Computed mutational analysis of a three-helix minibinder against a DnaA C-terminal domain protein

The target is the chromosomal replication initiator DnaA C-terminal domain-containing protein from Labilithrix sp.

Target sequence: MIASGVSASGLVLRSPQERDLLALLDDICRRRAVTRDDVCGVMRTKAIVRARHELWWSLRHHADRFFSFEEIGRLFRRDHATVLHGVRAHALRLGERAAT

Starting design, an 88-residue minibinder: QLSDEQFEDLFWFFFAAYELIADNKGSVSYAEHRKAKRALRKMFRRLRKSGKEDALINQQPTVKKYLENGDAEAEEEFLEFLDEFLNQ

Co-folded model of the target and the binder:
């Protein structure tokens, strides 16, 4: 556990300098009314799953470095196929917004 | 006609599909990922500027089908679409 405000939920950060991850996490948690523990944990409520999937997608597109699906999986203790599924699910939601 | 917000959402929708296709075929380097993003951005802007946004809108169901279930025909059709329009 890193002393930089990362929760005790088991999120593993490889570097304290990955500030984009924490900033993205905090922004998403604020907007979706969920906690860091929610997103970093294993709960599967609709709101939490959507927040988690948005974070994984955001790490691919808005972080100041590239995160591989395997690396995201290691950070969140999931198989990379699970991460791929989550990114795909978020992308589908973006497509729904584009169609309206 | 797409609003600016819809246009941006559609870009990310298309890029997410391309990214997943590329990653399934092997690891994509950061340089390759960035190059692909820029190329797709240029294609989107060119099609909008030339009044051809309908090509993007008409391809949207194919991209959705691929993202929902990994449909092999949808993947092939989307890649053919990209090959056709990225080279304009």
């Amino acid at each position: 556990m890193i002393a930089s405000g990362v929760s005790a939920s088991g999120l593993v950060l490889r570097s304290p300098q990955e500030r984009d991850l924490l900033a993205l996490l905090d922004d998403i948690c604020r907007r979706r009314a969920v906690t860091r523990d929610d997103v970093c944990g294993v709960m599967r409520t609709k709101a939490i799953v959507r927040a988690r999937h948005e974070l994984w997608w955001s790490l691919r597109h808005h972080a100041d470095r590239f995160f591989s699906f395997e690396e995201i999986g290691r950070l969140f203790r999931r198989d990379h196929a699970t991460v791929l599924h989550g990114v795909r699910a978020h992308a589908l939601r973006l497509g729904e917004r584009a169609a309206t | 006609q797409l609003s600016d917000e819809q246009f941006e959402d559609l870009f990310w929708f298309f890029f997410a599909a391309y990214e997943l296709i590329a990653d399934n075929k092997g690891s994509v380097s950061y340089a390759e990922h960035r190059k692909a993003k820029r190329a797709l951005r240029k294609m989107f802007r060119r099609l909008r500027k030339s009044g051809k946004e309908d090509a993007l809108i008409n391809q949207q169901p194919t991209v959705k089908k691929y993202l929902e279930n990994g449909d092999a025909e949808a993947e092939e059709e989307f890649l053919e679409f990209l090959d056709e329009f990225l080279n304009q």

All structures and all effects on binding given here are computed by a model; nothing has been measured in an assay.

1. The first mutant, H33M/K37Q, is made from the starting design, which serves as the working design. Both positions lie on the binder's helix 2. H33 packs against target F66, while K37 makes only slight contact with target H61. The double mutant is predicted to impair binding, so the working design stays as it is. The model gives no reliable placement for M33 or Q37 against the target. K37Q removes a positive charge and H33M replaces an aromatic ring with a flexible thioether chain, but the two changes come together and neither can be blamed alone.

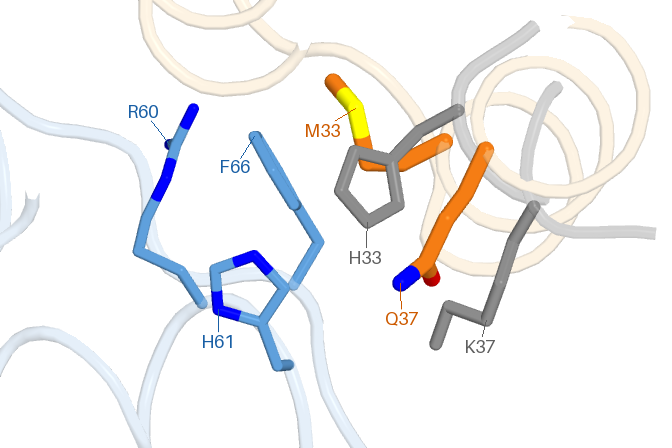
Mutations H33M/K37Q on the binder, shown with target residues R60, H61 and F66; old side chains are gray, new ones orange and target residues blue. In every panel, a dashed line is a polar contact in that particular model; some don't hold up in repeat predictions, and the text doesn't count them.

2. Q60H changes a residue on the binder's helix 3. The side chain of Q60 hydrogen-bonds to the backbone of target G95, close to the C-terminal end of the target. The mutation is predicted to impair binding and is not kept. No dependable pose emerges for H60. Histidine is also polar, but its rigid ring probably cannot stand in for the slender, flexible amide of glutamine here.

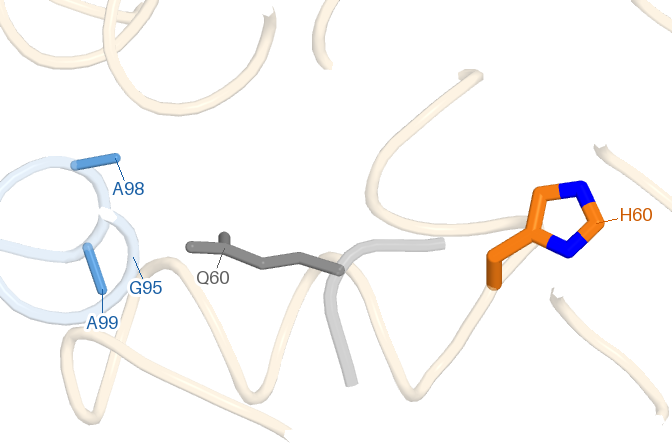
Mutation Q60H, laid onto the earlier design's pose, with target residues G95, A98 and A99.

3. E19G/D23L alters two acidic residues on the binder's helix 1. E19 forms a salt bridge with target R60 and a hydrogen bond to target H61; D23, one turn further along, packs on target F69. Together the mutations are predicted to impair binding, and the working design stands. The model cannot place G19 or L23 with confidence. The pair removes two negative charges near the positively charged R60, which is a plausible cause, though the mutant does not show how much each change matters.

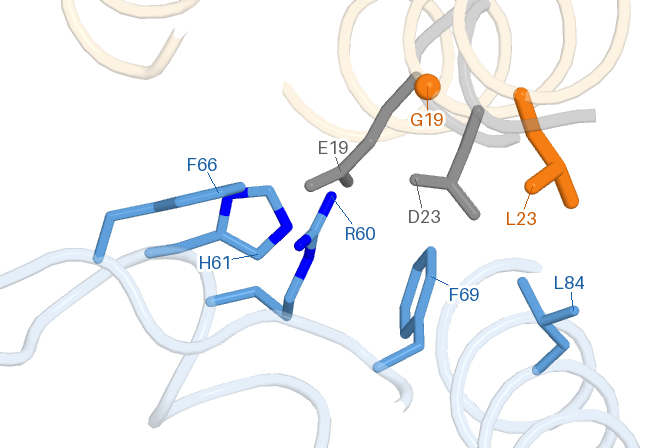
Mutations E19G/D23L, laid onto the earlier design's pose, with target residues R60, H61, F66, F69 and L84.

4. W12S/F15S replaces two large aromatic residues on helix 1 with small polar ones. W12 packs on target W57, H61 and H62, and F15 packs on target H61. Binding is predicted to stay about the same, and the mutant is not carried forward. S12 still rests on W57, while S15 has only a slight contact with H61. Elsewhere, binder Y30 now packs on target D64 and R65, and binder L67 loses its packing on target R88. The new Y30 contacts may offset part of what the two aromatic rings provided.

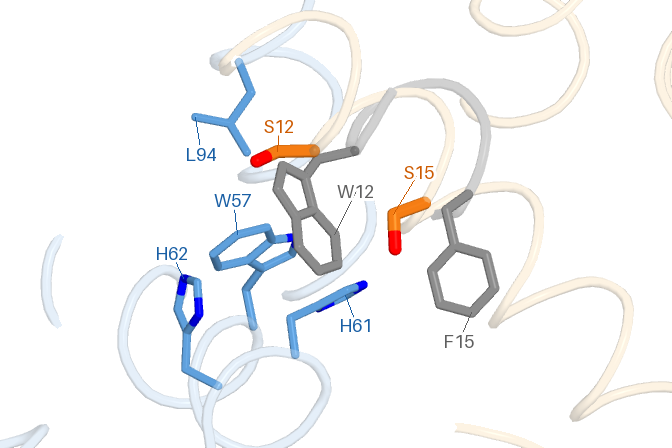
Mutations W12S/F15S, with target residues W57, H61, H62 and L94.

5. E19D returns to helix 1 with a single, conservative mutation. As before, E19 bridges to target R60 and hydrogen-bonds to target H61. Aspartate keeps the negative charge on a side chain one carbon shorter. The mutation is predicted to impair binding, and E19 is retained. D19 has no trustworthy pose at the interface. Since the charge is preserved, the likely problem is reach: the shorter acid may not extend far enough to serve R60 and H61.

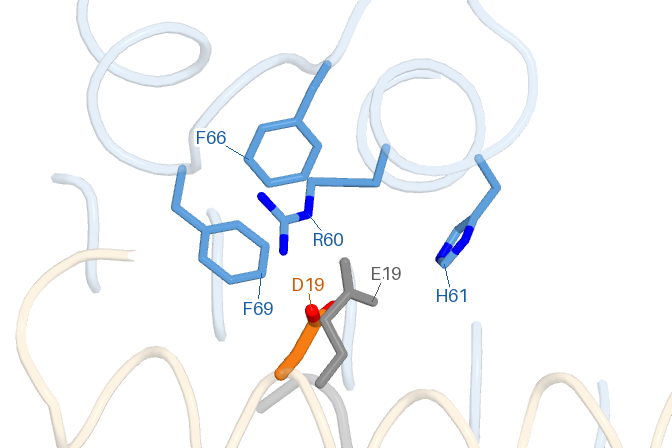
Mutation E19D, laid onto the earlier design's pose, with target residues R60, H61, F66 and F69.

6. L2R/F13L pairs a change in the binder's N-terminal loop with one on helix 1. L2 lightly touches target A98, whereas F13 packs on target A91, L92 and G95. The double mutant is predicted to impair binding and is set aside. Neither R2 nor L13 is placed with any certainty. Leucine is still hydrophobic but lacks the flat aromatic ring of phenylalanine, so poorer filling beside A91, L92 and G95 is one possibility. The new positive charge at position 2 is another, and the mutant cannot tell them apart.

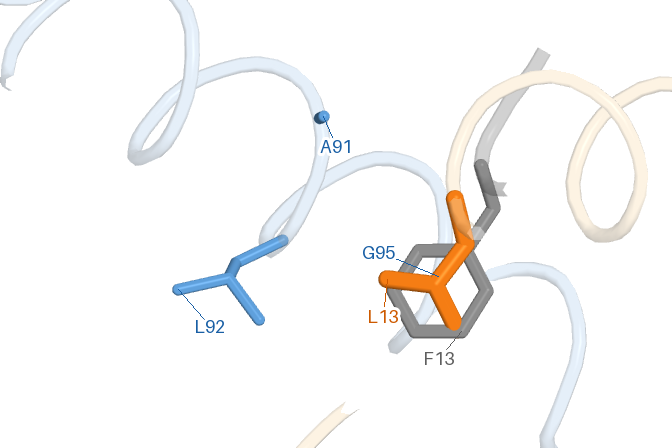
Mutation F13L from the L2R/F13L mutant, with target residues A91, L92 and G95.

7. L67W enlarges a hydrophobic residue on helix 3. L67 packs on target R88 and L92, and its backbone also hydrogen-bonds to R88. The mutation is predicted to impair binding, leaving the working design unchanged. The model finds no convincing position for W67. Both residues are hydrophobic, so the more probable obstacle is size: the large indole may not fit where leucine lies against R88 and L92.

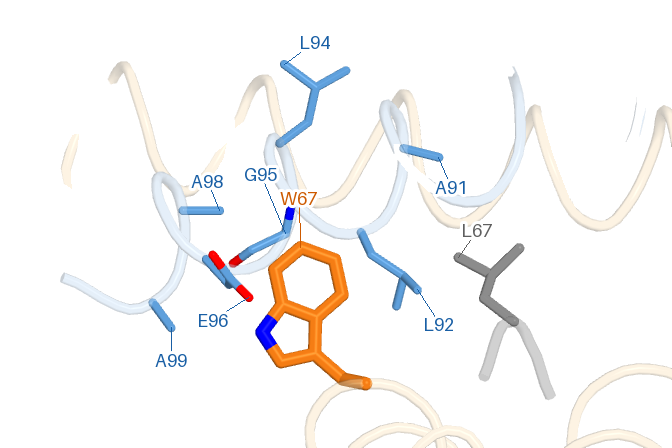
Mutation L67W, laid onto the earlier design's pose, with target residues A91, L92, L94, G95, E96, A98 and A99.

8. F13V/E19Q combines two helix 1 positions already examined with other substitutions. F13 packs on target A91, L92 and G95; E19 makes the salt bridge to target R60 and the hydrogen bond to target H61. This mutant, too, is predicted to impair binding, and neither mutation is kept. V13 and Q19 both lack a confident placement. Valine offers much less surface than phenylalanine, and glutamine is nearly the size of glutamate but uncharged, so it cannot form a salt bridge. Either loss could matter, and the pair does not separate them.

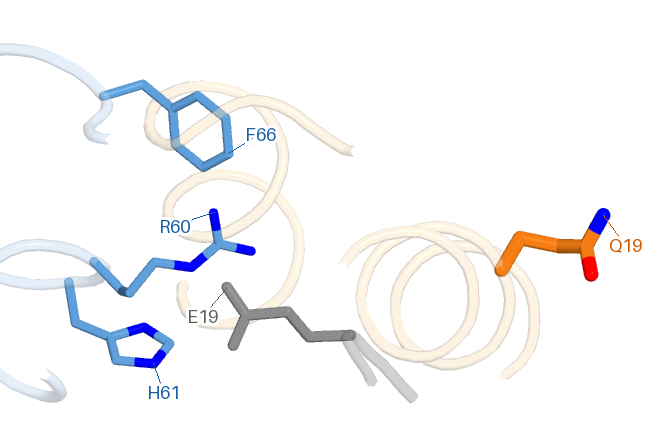
Mutation E19Q from the F13V/E19Q mutant, laid onto the earlier design's pose, with target residues R60, H61 and F66.

9. E5Y replaces an acidic residue near the start of helix 1 with an aromatic one. E5 makes no more than a passing contact with target R97. Binding is predicted to be essentially unchanged, and the working design keeps E5. Y5 has no lasting contact with the target. Although glutamate and arginine carry opposite charges, E5 appears to sit too far toward the edge of the interface for its identity to matter much.

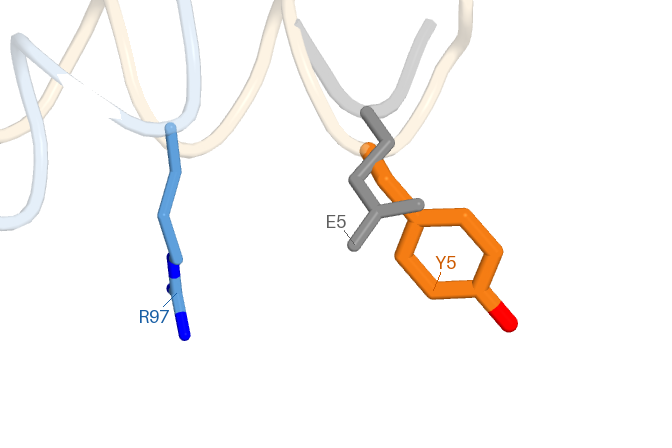
Mutation E5Y, with target residue R97.

10. L2F exchanges one hydrophobic residue for a larger, aromatic one in the N-terminal loop. L2 touches target A98 only slightly. The mutation is predicted to have little effect on binding and is not adopted. F2 also makes just a light contact with A98, so the added ring gains nothing visible. Binder L20 loses its packing on target L84 and R88, a shift that the contacts at position 2 do not explain.

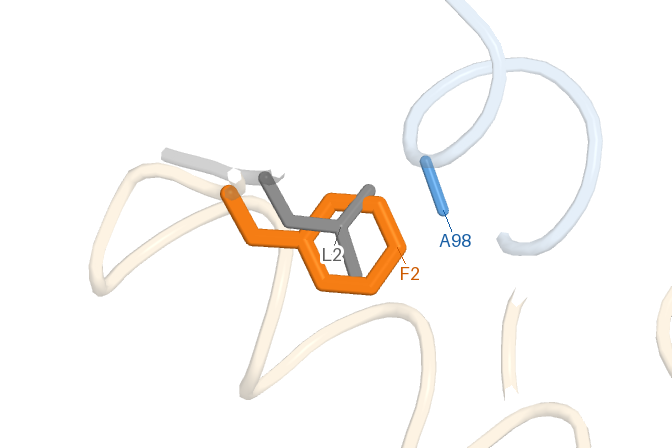
Mutation L2F, with target residue A98.

11. L20Y changes a hydrophobic residue in the second half of helix 1. L20 packs on target F69, L84 and R88. The mutation is predicted to impair binding, and L20 stays. Y20 cannot be positioned reliably. Tyrosine brings both extra bulk and a polar hydroxyl to a site where leucine lies against the hydrophobic F69 and L84; either feature could be what the site resists.

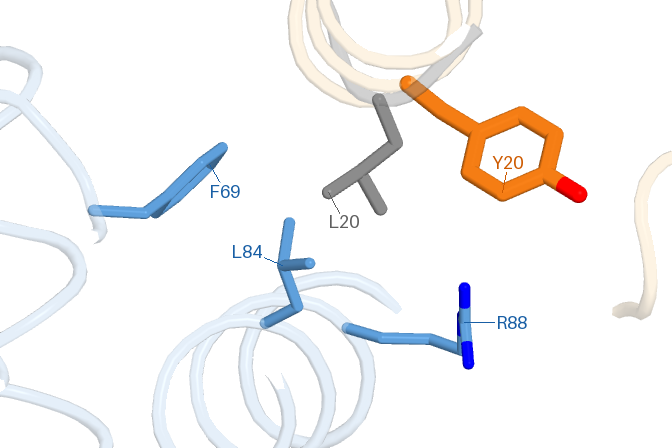
Mutation L20Y, laid onto the earlier design's pose, with target residues F69, L84 and R88.

12. W12F keeps an aromatic side chain at position 12 but makes it smaller. W12 packs on target W57, H61 and H62. The mutation is predicted to impair binding, and the working design still carries W12. The model has no settled pose for F12. A simple loss of aromatic surface is not a sufficient explanation, because W12S/F15S removes more of it and leaves predicted binding about level. The contacts do not resolve this difference.

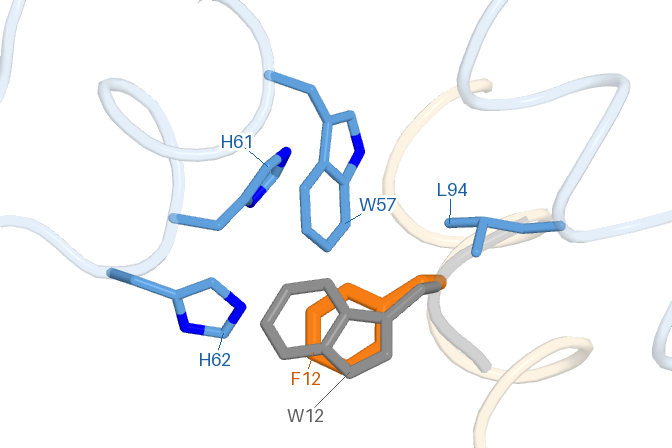
Mutation W12F, laid onto the earlier design's pose, with target residues W57, H61, H62 and L94.

13. W12G/H33K removes the side chain at position 12 on helix 1 and puts a lysine at position 33 on helix 2. W12 packs on target W57, H61 and H62; H33 packs on target F66. The double mutant is predicted to improve binding and becomes the new working design, with both mutations carried forward. G12 only grazes W57 and L94, while K33 still packs on F66. Binder F13 now also packs on target L94, and binder Y30 packs on target D64 and hydrogen-bonds to the backbone of target R65. There are losses as well: E19 no longer contacts R60, and L20 no longer packs on L84. Removing the bulky indole may let neighboring residues settle differently, but the separate contributions of W12G and H33K remain unknown.

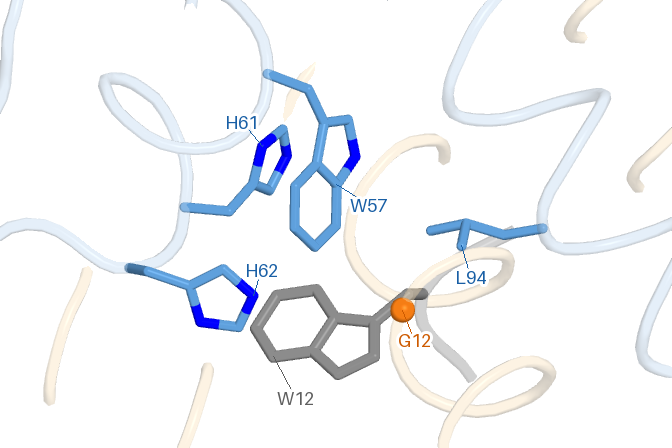
Mutation W12G from the W12G/H33K mutant, with target residues W57, H61, H62 and L94.

14. Q6N, made from the updated working design, shortens an amide side chain early in helix 1. Q6 packs on target A98 and hydrogen-bonds to the backbone of target T100, the last residue of the target. The mutation is predicted to impair binding and is dropped. Yet N6 shows the same packing and the same hydrogen bond, so the contacts do not account for the result. The shorter side chain may make them less favorable, but that is only a possibility.

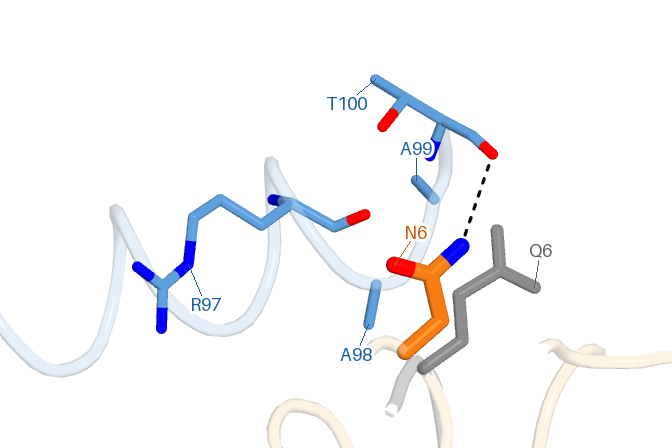
Mutation Q6N, with target residues R97, A98, A99 and T100.

15. A16Q/L20N places two amide side chains on helix 1. A16 lies close to target W57, H61 and A91 but touches them only lightly; L20 packs on target F69. The double mutant is predicted to impair binding severely, and the working design is unchanged. Neither Q16 nor N20 has a credible pose. Glutamine adds considerable bulk where alanine is small, and asparagine puts a polar group against F69. Both are plausible faults, and their shares cannot be divided.

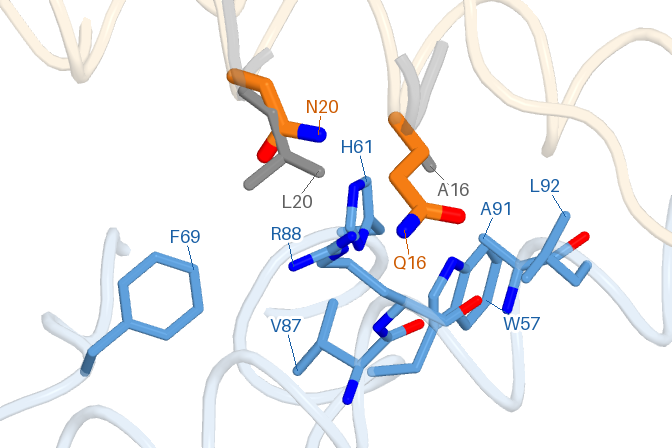
Mutations A16Q/L20N, laid onto the earlier design's pose, with target residues W57, H61, F69, V87, R88, A91 and L92.

16. Q60H appears again, now alongside G12 and K33. In this working design, Q60 on helix 3 makes only light contacts with target G95, A98 and A99. The mutation is predicted to impair binding by a large margin, and Q60 is kept. H60 again lacks a dependable position. Q60 shows no hydrogen bond in this context, so the lost contacts alone do not explain the size of the effect; a poor fit of the ring beside these small residues is a reasonable inference.

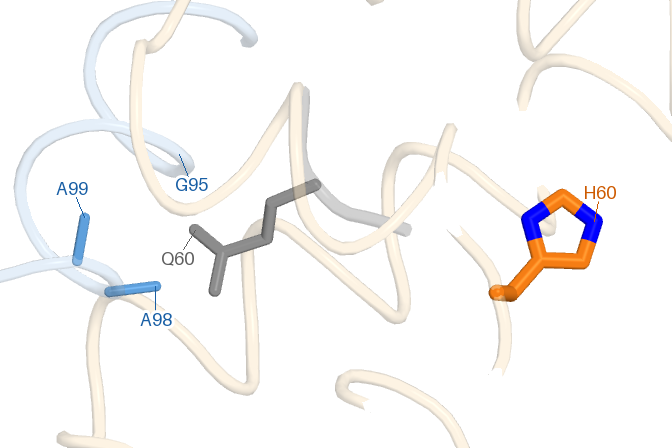
Mutation Q60H in the later working design, laid onto the earlier design's pose, with target residues G95, A98 and A99.

17. D9M replaces an acidic residue on helix 1 with a hydrophobic one. D9 forms a salt bridge with target R97 and packs on target L94, R97 and A98. The mutation is predicted to impair binding strongly, so D9 remains. M9 is not placed with confidence. Methionine could in principle pack on L94 and A98, but it has no charge with which to pair with R97, and that loss is the likeliest reason.

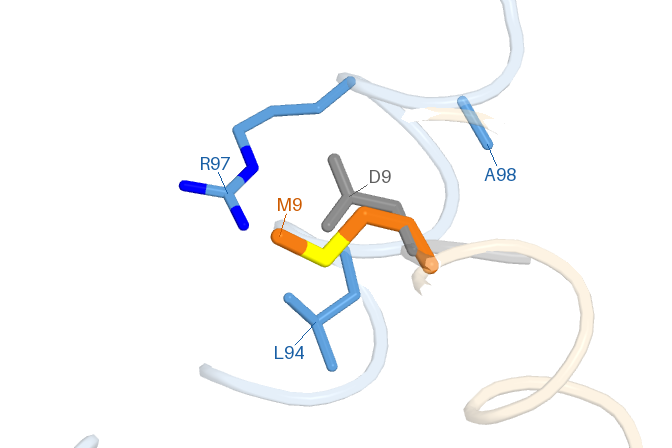
Mutation D9M, laid onto the earlier design's pose, with target residues L94, R97 and A98.

18. A16T makes a modest change in the middle of helix 1, adding a hydroxyl and a methyl group. A16 has only faint contacts with target W57, H61 and A91. The mutation is predicted to improve binding greatly and is carried forward, so the working design now holds W12G/H33K/A16T. T16 hydrogen-bonds to W57 and packs on H61 and A91. Binder E19 regains its salt bridge with target R60, L20 packs on L84 again, and Q60 hydrogen-bonds to the backbone of G95, while Y30 loses its hydrogen bond to the backbone of R65. Threonine probably suits this site because it is small enough to fit and also polar enough to bond with W57.

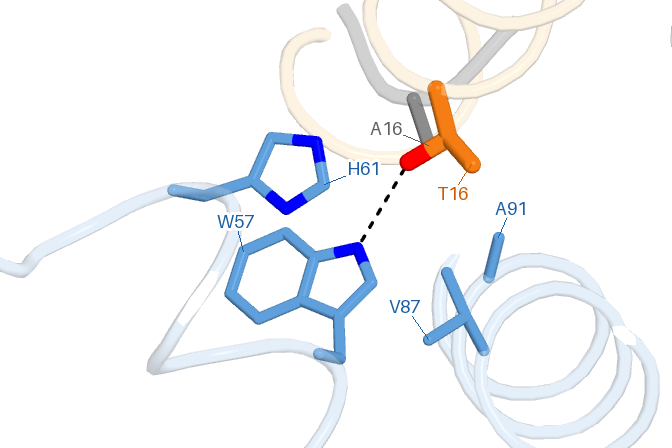
Mutation A16T, with target residues W57, H61, V87 and A91.

19. Q6M/L20I changes two helix 1 residues in the updated working design. Q6 hydrogen-bonds to the backbone of target A98 and T100 and packs on A98; L20 packs on target F69, L84 and R88. Binding is predicted to stay about level, and neither mutation is adopted. M6 packs on A98 and T100 without the hydrogen bonds. I20 keeps L84 and R88 but loses F69, and binder K64 gains packing on target L92. Hydrophobic packing may compensate for the lost polar contacts, although the paired mutations leave this open.

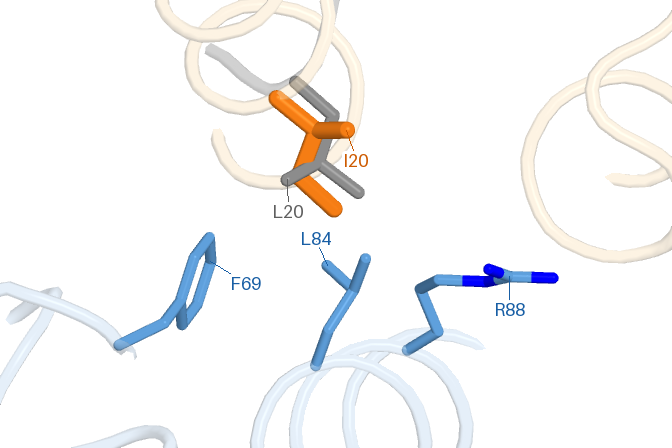
Mutation L20I from the Q6M/L20I mutant, with target residues F69, L84 and R88.

The best design overall is the starting design with W12G/H33K/A16T, and it is predicted to bind far better than the starting design.

Final design: QLSDEQFEDLFGFFFTAYELIADNKGSVSYAEKRKAKRALRKMFRRLRKSGKEDALINQQPTVKKYLENGDAEAEEEFLEFLDEFLNQ

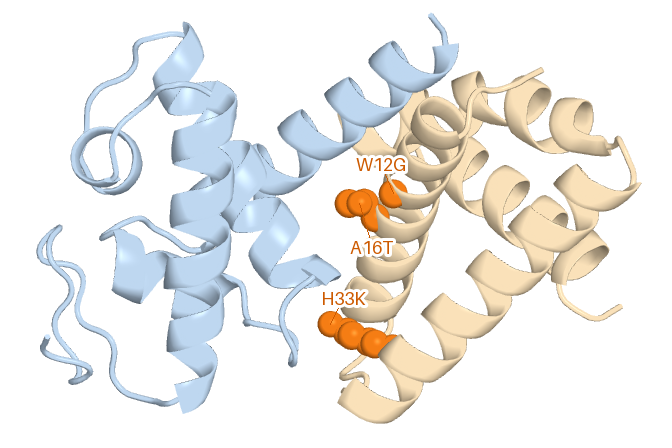
The whole final complex, with the target in pale blue, the binder in pale orange and the side chains that differ from the starting design as orange spheres.

What this target wants from a binder, according to the predictions, is a first helix that combines well-placed acids with compact hydrophobic residues. Position 9 favors aspartate, which pairs with target R97; methionine is strongly disfavored. Position 19 favors glutamate, facing target R60 and H61. The shorter aspartate is disfavored on its own, and glycine and glutamine appear only in unfavorable double mutants.

Between these acids, position 16 favors a small side chain that can hydrogen-bond, and threonine is the clearest gain because it is tested alone. Glutamine there fares badly, but only together with L20N. Position 20 favors a branched aliphatic residue against target F69, L84 and R88: leucine serves well, isoleucine is tolerated alongside Q6M, and tyrosine is disfavored. Phenylalanine at position 13 looks worth keeping beside target L92 and G95, although its leucine and valine replacements are tested only in pairs.

Position 12 follows no simple rule. Phenylalanine is disfavored, serine is tolerated together with F15S, and glycine belongs to an improved pair. A large aromatic residue is therefore not required there. Lysine at position 33 can pack on target F66, but its own benefit is unproven, and in the final model it also lies near the like-charged R60.

Near the end of the target, position 60 favors glutamine over histidine in both designs tested. Position 6 favors glutamine over asparagine, while methionine is tolerated alongside L20I. On helix 3, position 67 favors leucine over the bulkier tryptophan. Positions 2 and 5 lie at the margin, where L2F and E5Y change little.

Overall, the predictions favor keeping the acids that face R60 and R97, keeping hydrophobic contacts compact, and adding polar groups only where they find a partner. They advise against oversized side chains at positions 20 and 67, and against giving up the charge at position 9.